Designing a minibinder against an ASCH domain-containing protein

The target is an ASCH domain-containing protein from Bacillales incertae sedis. Its binding site spans helices, strands and loops, mixing aromatic and aliphatic side chains with many acidic ones. The binder has 93 residues.

Target sequence: MPEFRCISIDQPYAYLIAVGAKTIEVRSWKTRHRGPLVIAATARSWSADTEEGTRLTLPGGIAVGIVDLVDVRPFLREDVEAAYMLEEDYEEGYFAWVLENARPIRPFPIRGQQGLYRCTFDPEYITPDELDALLVKETPSSGKSRSR

Starting binder sequence: MEEEILIKTAIKKINLKEEDYEKIIQSINENKFKLNFGPDEEIEIISELTPFTKKKGYFVVVKIEGRTFLIMVSKKLEVVGSVEISIVGTSKQ

Computed backbone of the complex, before any changes:
């Protein structure tokens, strides 16, 4: 089984990277690593209640995609859109991790760690639509958010 | 008249102020973030706002002509990013 370098990122940003929407990850530190990088969602899920009385959820605690890390360079103000950040979030001294070739994978449980860590597994590549089907869940709200 | 009642009902269900609903709709209609819809699109905000990035803005789920999007808005409720999603899940009534 191949070994990968892995990084943990909060939802929905891990999902956005896996489907190729977010092409820059911003970190205060840099790395010499280049090539395949596994994107894991941290343990924190993302969810939102809907007008229909349901809850949309993107789960955490899973690996969701693999990208190619092609460059690490100073973060620039013009990078904010590709990073899914706001203009007011820009700060000097950060690094842009430039990501290409996003490949969703069949989600599998992974215990996230800080920094770049190692994981060993045999990835099953899937399409973005297949990832949506496996990840984006709509379930009934238990009534907590609607009743009070 | 009936449409206004339905919109106000939806706003209450997702705990969103009417003025904020209208700001988001206006920003989507400006088409400035390349959503690629024509005039008179049916736009419906279907989720609560959820914080992102140190609480400087929000994610929100929106339906536009029957297609579902995860939308990123600033604190001024201006659209700054989007991705189309497919919703698959089991709902119980």
């Amino acid at each position: 089984m191949p070994e990968f370098r892995c990084i943990s990122i909060d939802q929905p940003y891990a999902y956005l990277i896996a489907v190729g929407a977010k092409t820059i990850e911003v970190r205060s530190w840099k790395t010499r690593h280049r090539g395949p990088l596994v994107i894991a969602a941290t343990a924190r899920s993302w969810s939102a209640d809907t007008e229909e009385g349901t809850r949309l959820t993107l789960p955490g605690g899973i690996a969701v995609g693999i990208v190619d890390l092609v460059d690490v360079r100073p973060f620039l103000r013009e990078d904010v859109e590709a990073a899914y950040m706001l203009e007011e979030d820009y700060e000097e001294g950060y690094f842009a991790w430039v990501l290409e070739n996003a490949r969703p994978i069949r989600p599998f449980p992974i215990r996230g760690q800080q920094g770049l860590y190692r994981c060993t597994f045999d990835p099953e590549y899937i399409t973005p639509d297949e990832l949506d089907a496996l990840l984006v869940k709509e379930t009934p709200s238990s009534g907590k958010s609607r009743s009070r | 008249m009936e449409e206004e009642i339905l919109i106000k009902t939806a706003i209450k269900k997702i705990n969103l102020k009417e003025e904020d609903y209208e700001k988001i709709i206006q920003s989507i209609n400006e088409n400035k973030f390349k959503l690629n819809f024509g005039p008179d699109e049916e736009i419906e905000i279907i989720s609560e706002l959820t914080p992102f990035t140190k609480k400087k803005g929000y994610f929100v789920v929106v339906k536009i002509e029957g297609r579902t999007f995860l939308i990123m808005v600033s604190k001024k409720l201006e659209v700054v990013g989007s991705v189309e999603i497919s919703i698959v899940g089991t709902s119980k009534q």

Every structure and every verdict on binding here is computed, not measured. Each design edits the best binder so far, called the reference, and is compared with it.

1. Q: What does Gly57Thr do in a loop of the starting binder? A: It is predicted to be strongly deleterious. The glycine only grazes target Leu86, and with threonine the binder has no reliable placement on the target. The loop may need glycine's small size or its unusual backbone freedom. The starting binder remains the reference.

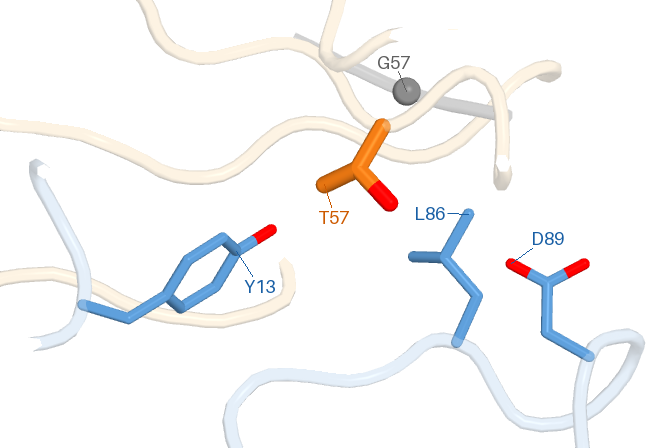
Gly57Thr near target Tyr13, Leu86 and Asp89, with the old side chain gray, the new one orange and target residues blue. These views use one predicted model apiece and draw its polar contacts as dashes; the discussion ignores those that don't recur across predictions.

2. Q: How does Thr53Gln fare in the same loop? A: This edit is predicted to be beneficial and becomes part of the reference. Threonine rests against target Asp89, whereas the longer, polar glutamine only brushes Asp89 and Tyr13. Binder Ala10 also loses touch with target Glu51, and binder Thr50 gives up its hydrogen bond to target Trp46 and its packing on Ala48. These contacts do not explain the gain.

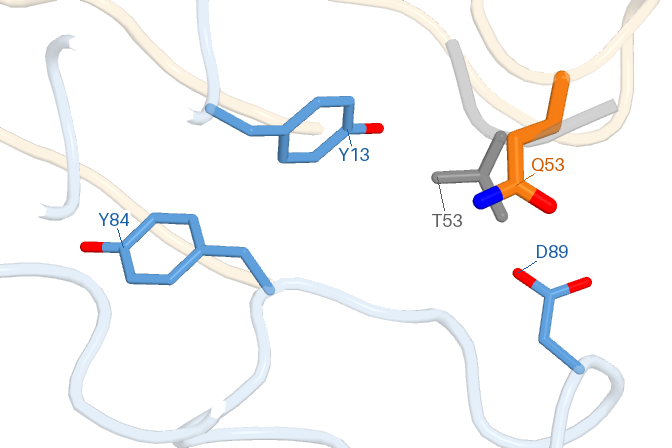
Thr53Gln with target Tyr13, Tyr84 and Asp89.

3. Q: What happens with Gly57Leu? A: The prediction is strongly deleterious, and the edit is dropped. Glycine's light touch on target Leu86 gives way to a complex that cannot be modelled with confidence. Since a polar and a hydrophobic replacement fare alike, the likely issue is room or backbone shape.

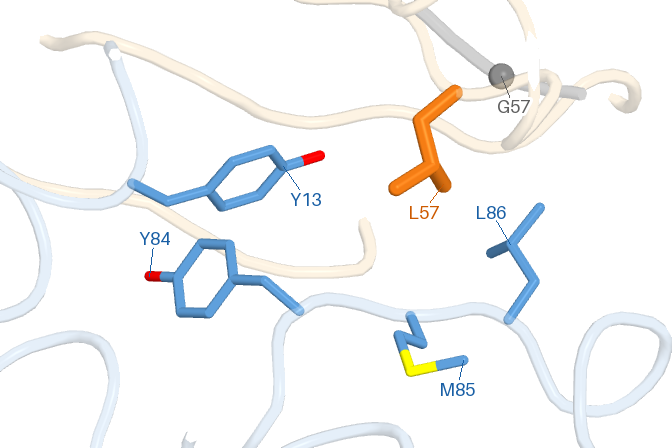
Gly57Leu with target Tyr13, Tyr84, Met85 and Leu86.

4. Q: What comes of Lys56Ala, next door in that loop? A: It is predicted to be strongly deleterious, so lysine stays. Lysine forms a salt bridge with target Asp89, while alanine scarcely reaches Leu86, Glu88 or Asp89. Binder Met72 gains contact with target Leu86, but this apparently cannot replace a long, positive side chain at an acidic patch.

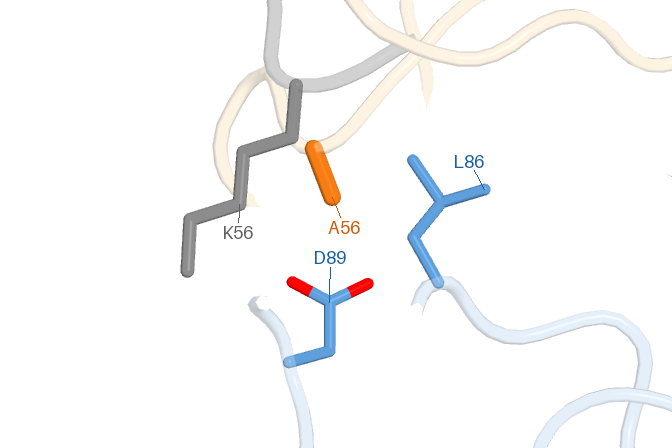
Lys56Ala with target Leu86 and Asp89.

5. Q: And Lys56Glu? A: The charge reversal is predicted to be deleterious and is not kept. The salt bridge is replaced by a negative charge close to target Glu88 and Asp89, which probably repel it. Glutamate does still lie against Asp89, which may be why it costs less than alanine.

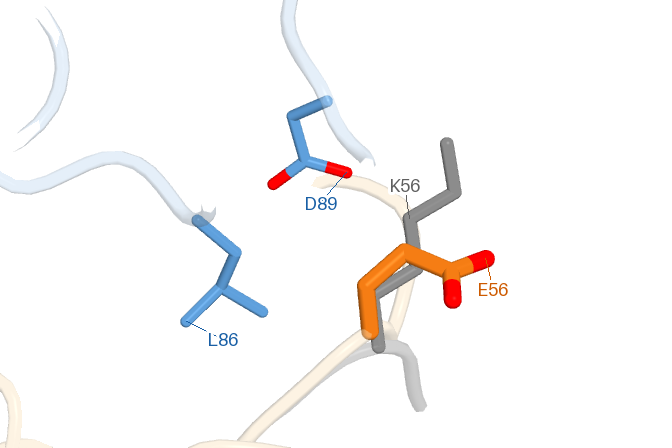
Lys56Glu with target Leu86 and Asp89.

6. Q: How does Lys56Arg compare? A: It is predicted to be neutral, leaving the reference unchanged. Arginine preserves the salt bridge to target Asp89, and binder Thr50 recovers its contacts with target Trp46 and Ala48. Together, the substitutions at position 56 suggest that both reach and positive charge count in this version of the loop.

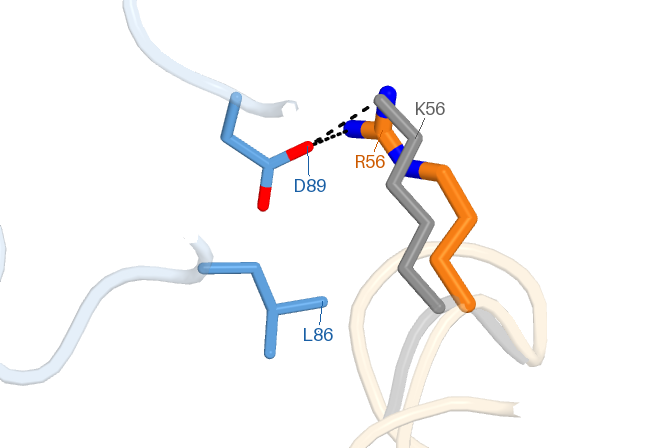
Lys56Arg with target Leu86 and Asp89.

7. Q: What is the effect of Ile87Asn in the binder's tail? A: A deleterious effect is predicted, and isoleucine is retained. It packs against target Leu56 and Glu138, whereas asparagine sits against Ala133 instead. Binder Ile85 shifts from target Tyr15 to Val136, binder Ser86 gains a hydrogen bond to target Asp129, and binder Ala10 again meets target Glu51. The polar replacement seems to remove a hydrophobic anchor and let the tail slip.

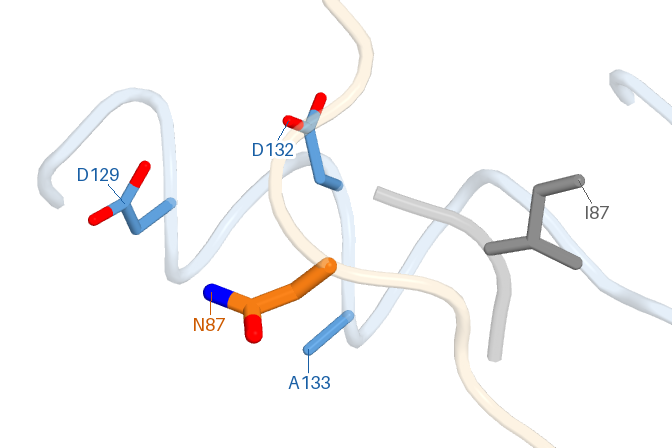
Ile87Asn with target Asp129, Asp132 and Ala133, the old binder superimposed on the new pose.

8. Q: What does Val61Ile do in the binder's second strand? A: It is predicted to be beneficial and is carried forward. Both side chains pack against target Leu56, and isoleucine's extra carbon may fill that hydrophobic contact more snugly. The gain comes despite binder Leu70 leaving target Pro12, and binder Glu48 losing its contact with target Ala48 and its side-chain hydrogen bond to the Asp49 backbone.

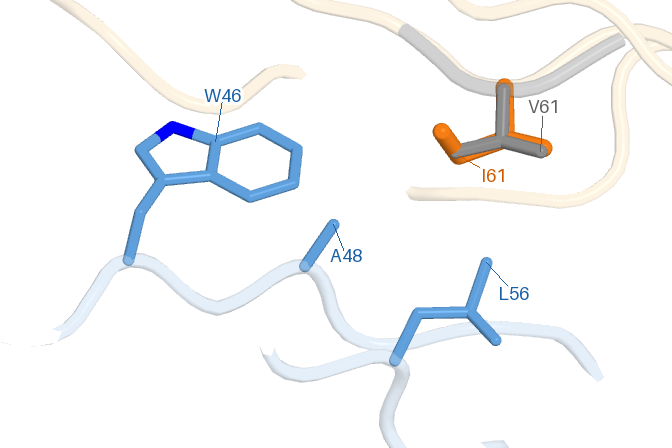
Val61Ile with target Trp46, Ala48 and Leu56.

9. Q: How does Thr90Ile fare near the end of the tail? A: The edit is predicted to be strongly deleterious and is discarded. Either residue only skims target Glu138, and binder Ile87 actually gains contact with target Val136. A hydrophobic group may be poorly suited to this spot beside an acid, but the contacts do not account for so large a loss.

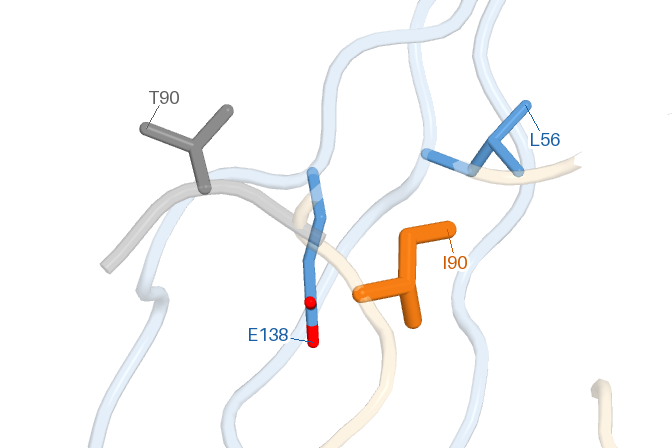
Thr90Ile with target Leu56 and Glu138, the old binder superimposed on the new pose.

10. Q: What about Ser86Leu, also in the tail? A: It is predicted to be strongly deleterious, so serine stays. Both residues lie against target Asp132 and hydrogen-bond to it through their backbone, and binder Met72 picks up contact with target Leu86. The contacts leave the result unexplained, though a bulky hydrocarbon next to a carboxylate is a plausible liability.

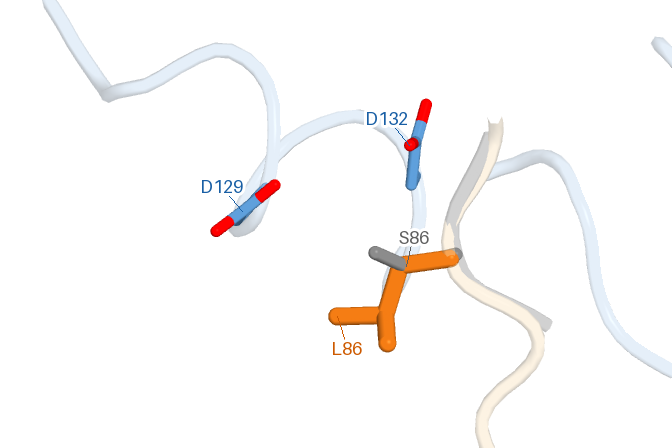
Ser86Leu with target Asp129 and Asp132.

11. Q: What follows from Gly81Gln in the binder's fourth strand? A: The predicted effect is strongly deleterious, and glycine is kept. Glycine hardly meets target Tyr84, while glutamine packs against Tyr84 and Glu81 and hydrogen-bonds to the Glu81 backbone. Elsewhere, however, the backbone pairing of binder Glu48 with target Asp49 disappears. The added bulk may push the binder out of position, so that new local contacts come at a greater cost.

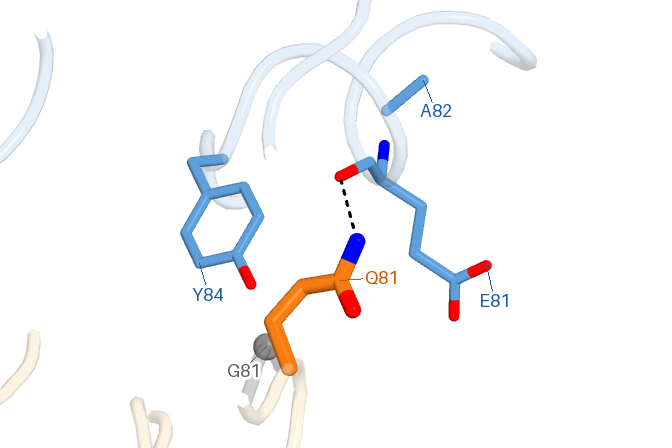
Gly81Gln with target Glu81, Ala82 and Tyr84.

12. Q: What does Ile85Leu change at the base of the tail? A: This swap of isomers is predicted to be strongly deleterious and is set aside. Leucine keeps isoleucine's contact with target Tyr15 and adds Val136, but binder Val88 comes away from target Ala133. Isoleucine branches closer to the backbone and favors an extended chain, which may help hold the tail in place.

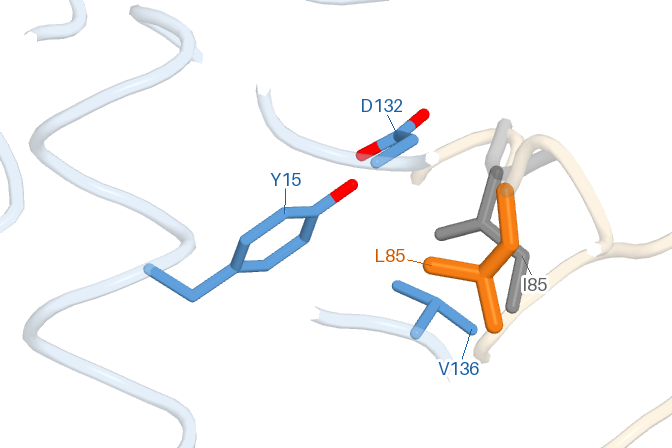
Ile85Leu with target Tyr15, Asp132 and Val136.

13. Q: How does Phe52Met + Val88Pro + Lys92Gln fare, with one edit in the loop and two in the tail? A: The set is predicted to be deleterious, and none of it is kept. Phe52 packs on target Leu86, whereas methionine just brushes Tyr13 and Tyr84. Val88 packs on target Ala133 and pairs its backbone with Val136, while proline, which has no amide hydrogen to donate, only grazes them. Position 92 has no lasting contact either way. Binder Gln53 gains a hydrogen bond to target Asp10 and binder Val80 meets target Leu86, but binder Glu48 loses its backbone bond to target Asp49. The lost backbone pairing is a plausible cause, though no single edit can be blamed.

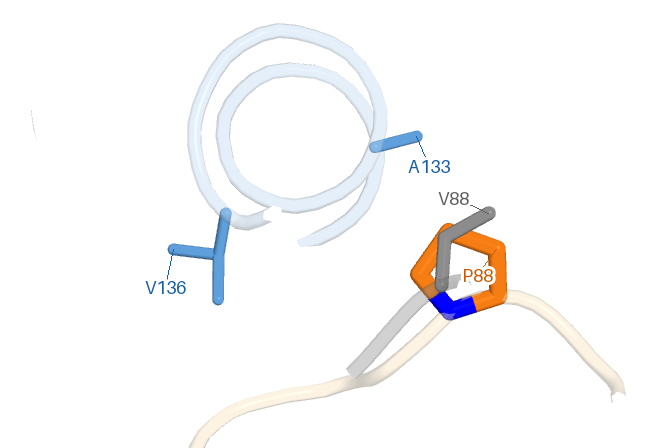
Val88Pro with target Ala133 and Val136.

14. Q: What results from Phe52Pro + Lys55Tyr + Met72Lys, in the loop and the third strand? A: Together they are predicted to be beneficial, and all three enter the reference. Position 52 trades target Leu86 for Tyr13. Lys55 has no stable partner, but tyrosine lies against target Tyr13, Met85 and Asp89. Met72 packs on target Tyr84 and Met85, while lysine keeps Tyr84 and hydrogen-bonds to its backbone and to Tyr13. Binder Pro51 gains a backbone hydrogen bond to target Trp46, and binder Thr50 and Gln53 settle against target Ala48 and Asp10, respectively. The salt bridge from binder Lys56 to target Asp89 is lost. The new network around Tyr13 may outweigh that loss, but the credit cannot be divided among the edits.

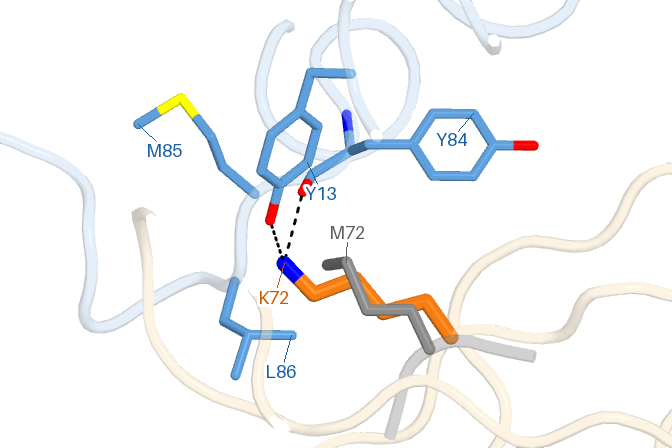
Met72Lys with target Tyr13, Tyr84, Met85 and Leu86.

15. Q: What does Pro51Gly do in that loop? A: It is predicted to be neutral, and the reference stands. Proline's backbone bonds to target Trp46, whereas glycine holds no steady contact. Binder Thr50, Pro52 and Gln53 lose their packing on target Ala48, Tyr13 and Asp10, respectively, while binder Lys54 gains a salt bridge to target Glu25. A more flexible loop may be exchanging one set of contacts for a comparable one.

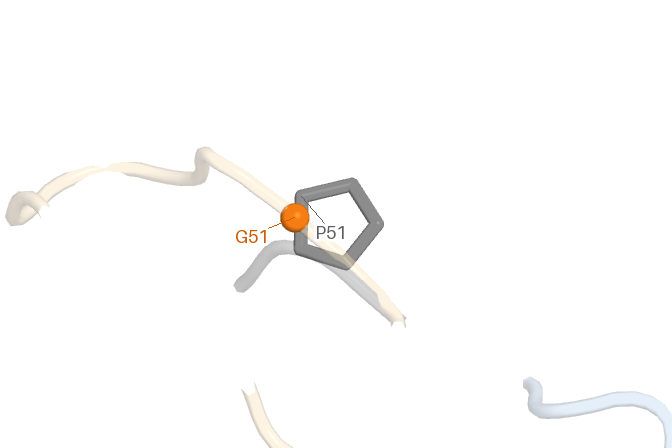
Pro51Gly, with no target residue near enough to be drawn.

The best binder overall is design 14, carrying Phe52Pro + Thr53Gln + Lys55Tyr + Val61Ile + Met72Lys. Its interface is modelled with confidence, and it is predicted to bind far better than the starting binder.

Final binder sequence: MEEEILIKTAIKKINLKEEDYEKIIQSINENKFKLNFGPDEEIEIISELTPPQKYKGYFVIVKIEGRTFLIKVSKKLEVVGSVEISIVGTSKQ

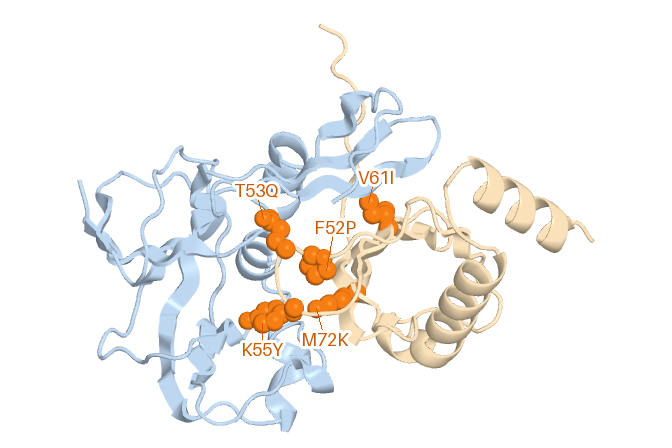
The final complex, with the target pale blue, the binder pale orange and the side chains that differ from the start as orange spheres.

The predictions favor a hydrophobic center: binder Phe59 against target Pro12, Tyr13, Leu16, Trp46 and Tyr84, binder Leu70 on target Trp46, and binder Val80 and Val83 on target Leu86 and Leu16. These positions are never varied, so their role is inferred from the structures. Target Leu56 is best served by isoleucine at binder positions 61 and 87. Along one edge, binder Ile46 and Glu48 pair their backbones with target Glu51 and Asp49, and binder Lys13 forms a salt bridge with that Glu51.

Around target Tyr13, the favored arrangement combines binder Pro52, aromatic Tyr55 and hydrogen-bonding Lys72, with polar Gln53 reaching the backbones of target Gln11 and Arg44. Lysine or arginine is preferred at binder position 56 beside target Asp89, although the final contact there runs through the binder's backbone. In the tail, the predictions favor branched Ile85 and Val88 against target Tyr15 and Ala133, with small, polar residues at 86 and 90.

They disfavor replacing binder Gly57 or Gly81 with larger residues, placing alanine or an acid at 56, making 87 polar, and putting leucine at 85 or 86 or isoleucine at 90. Extra contacts alone do not mean better predicted binding, especially when backbone pairing or packing is lost elsewhere.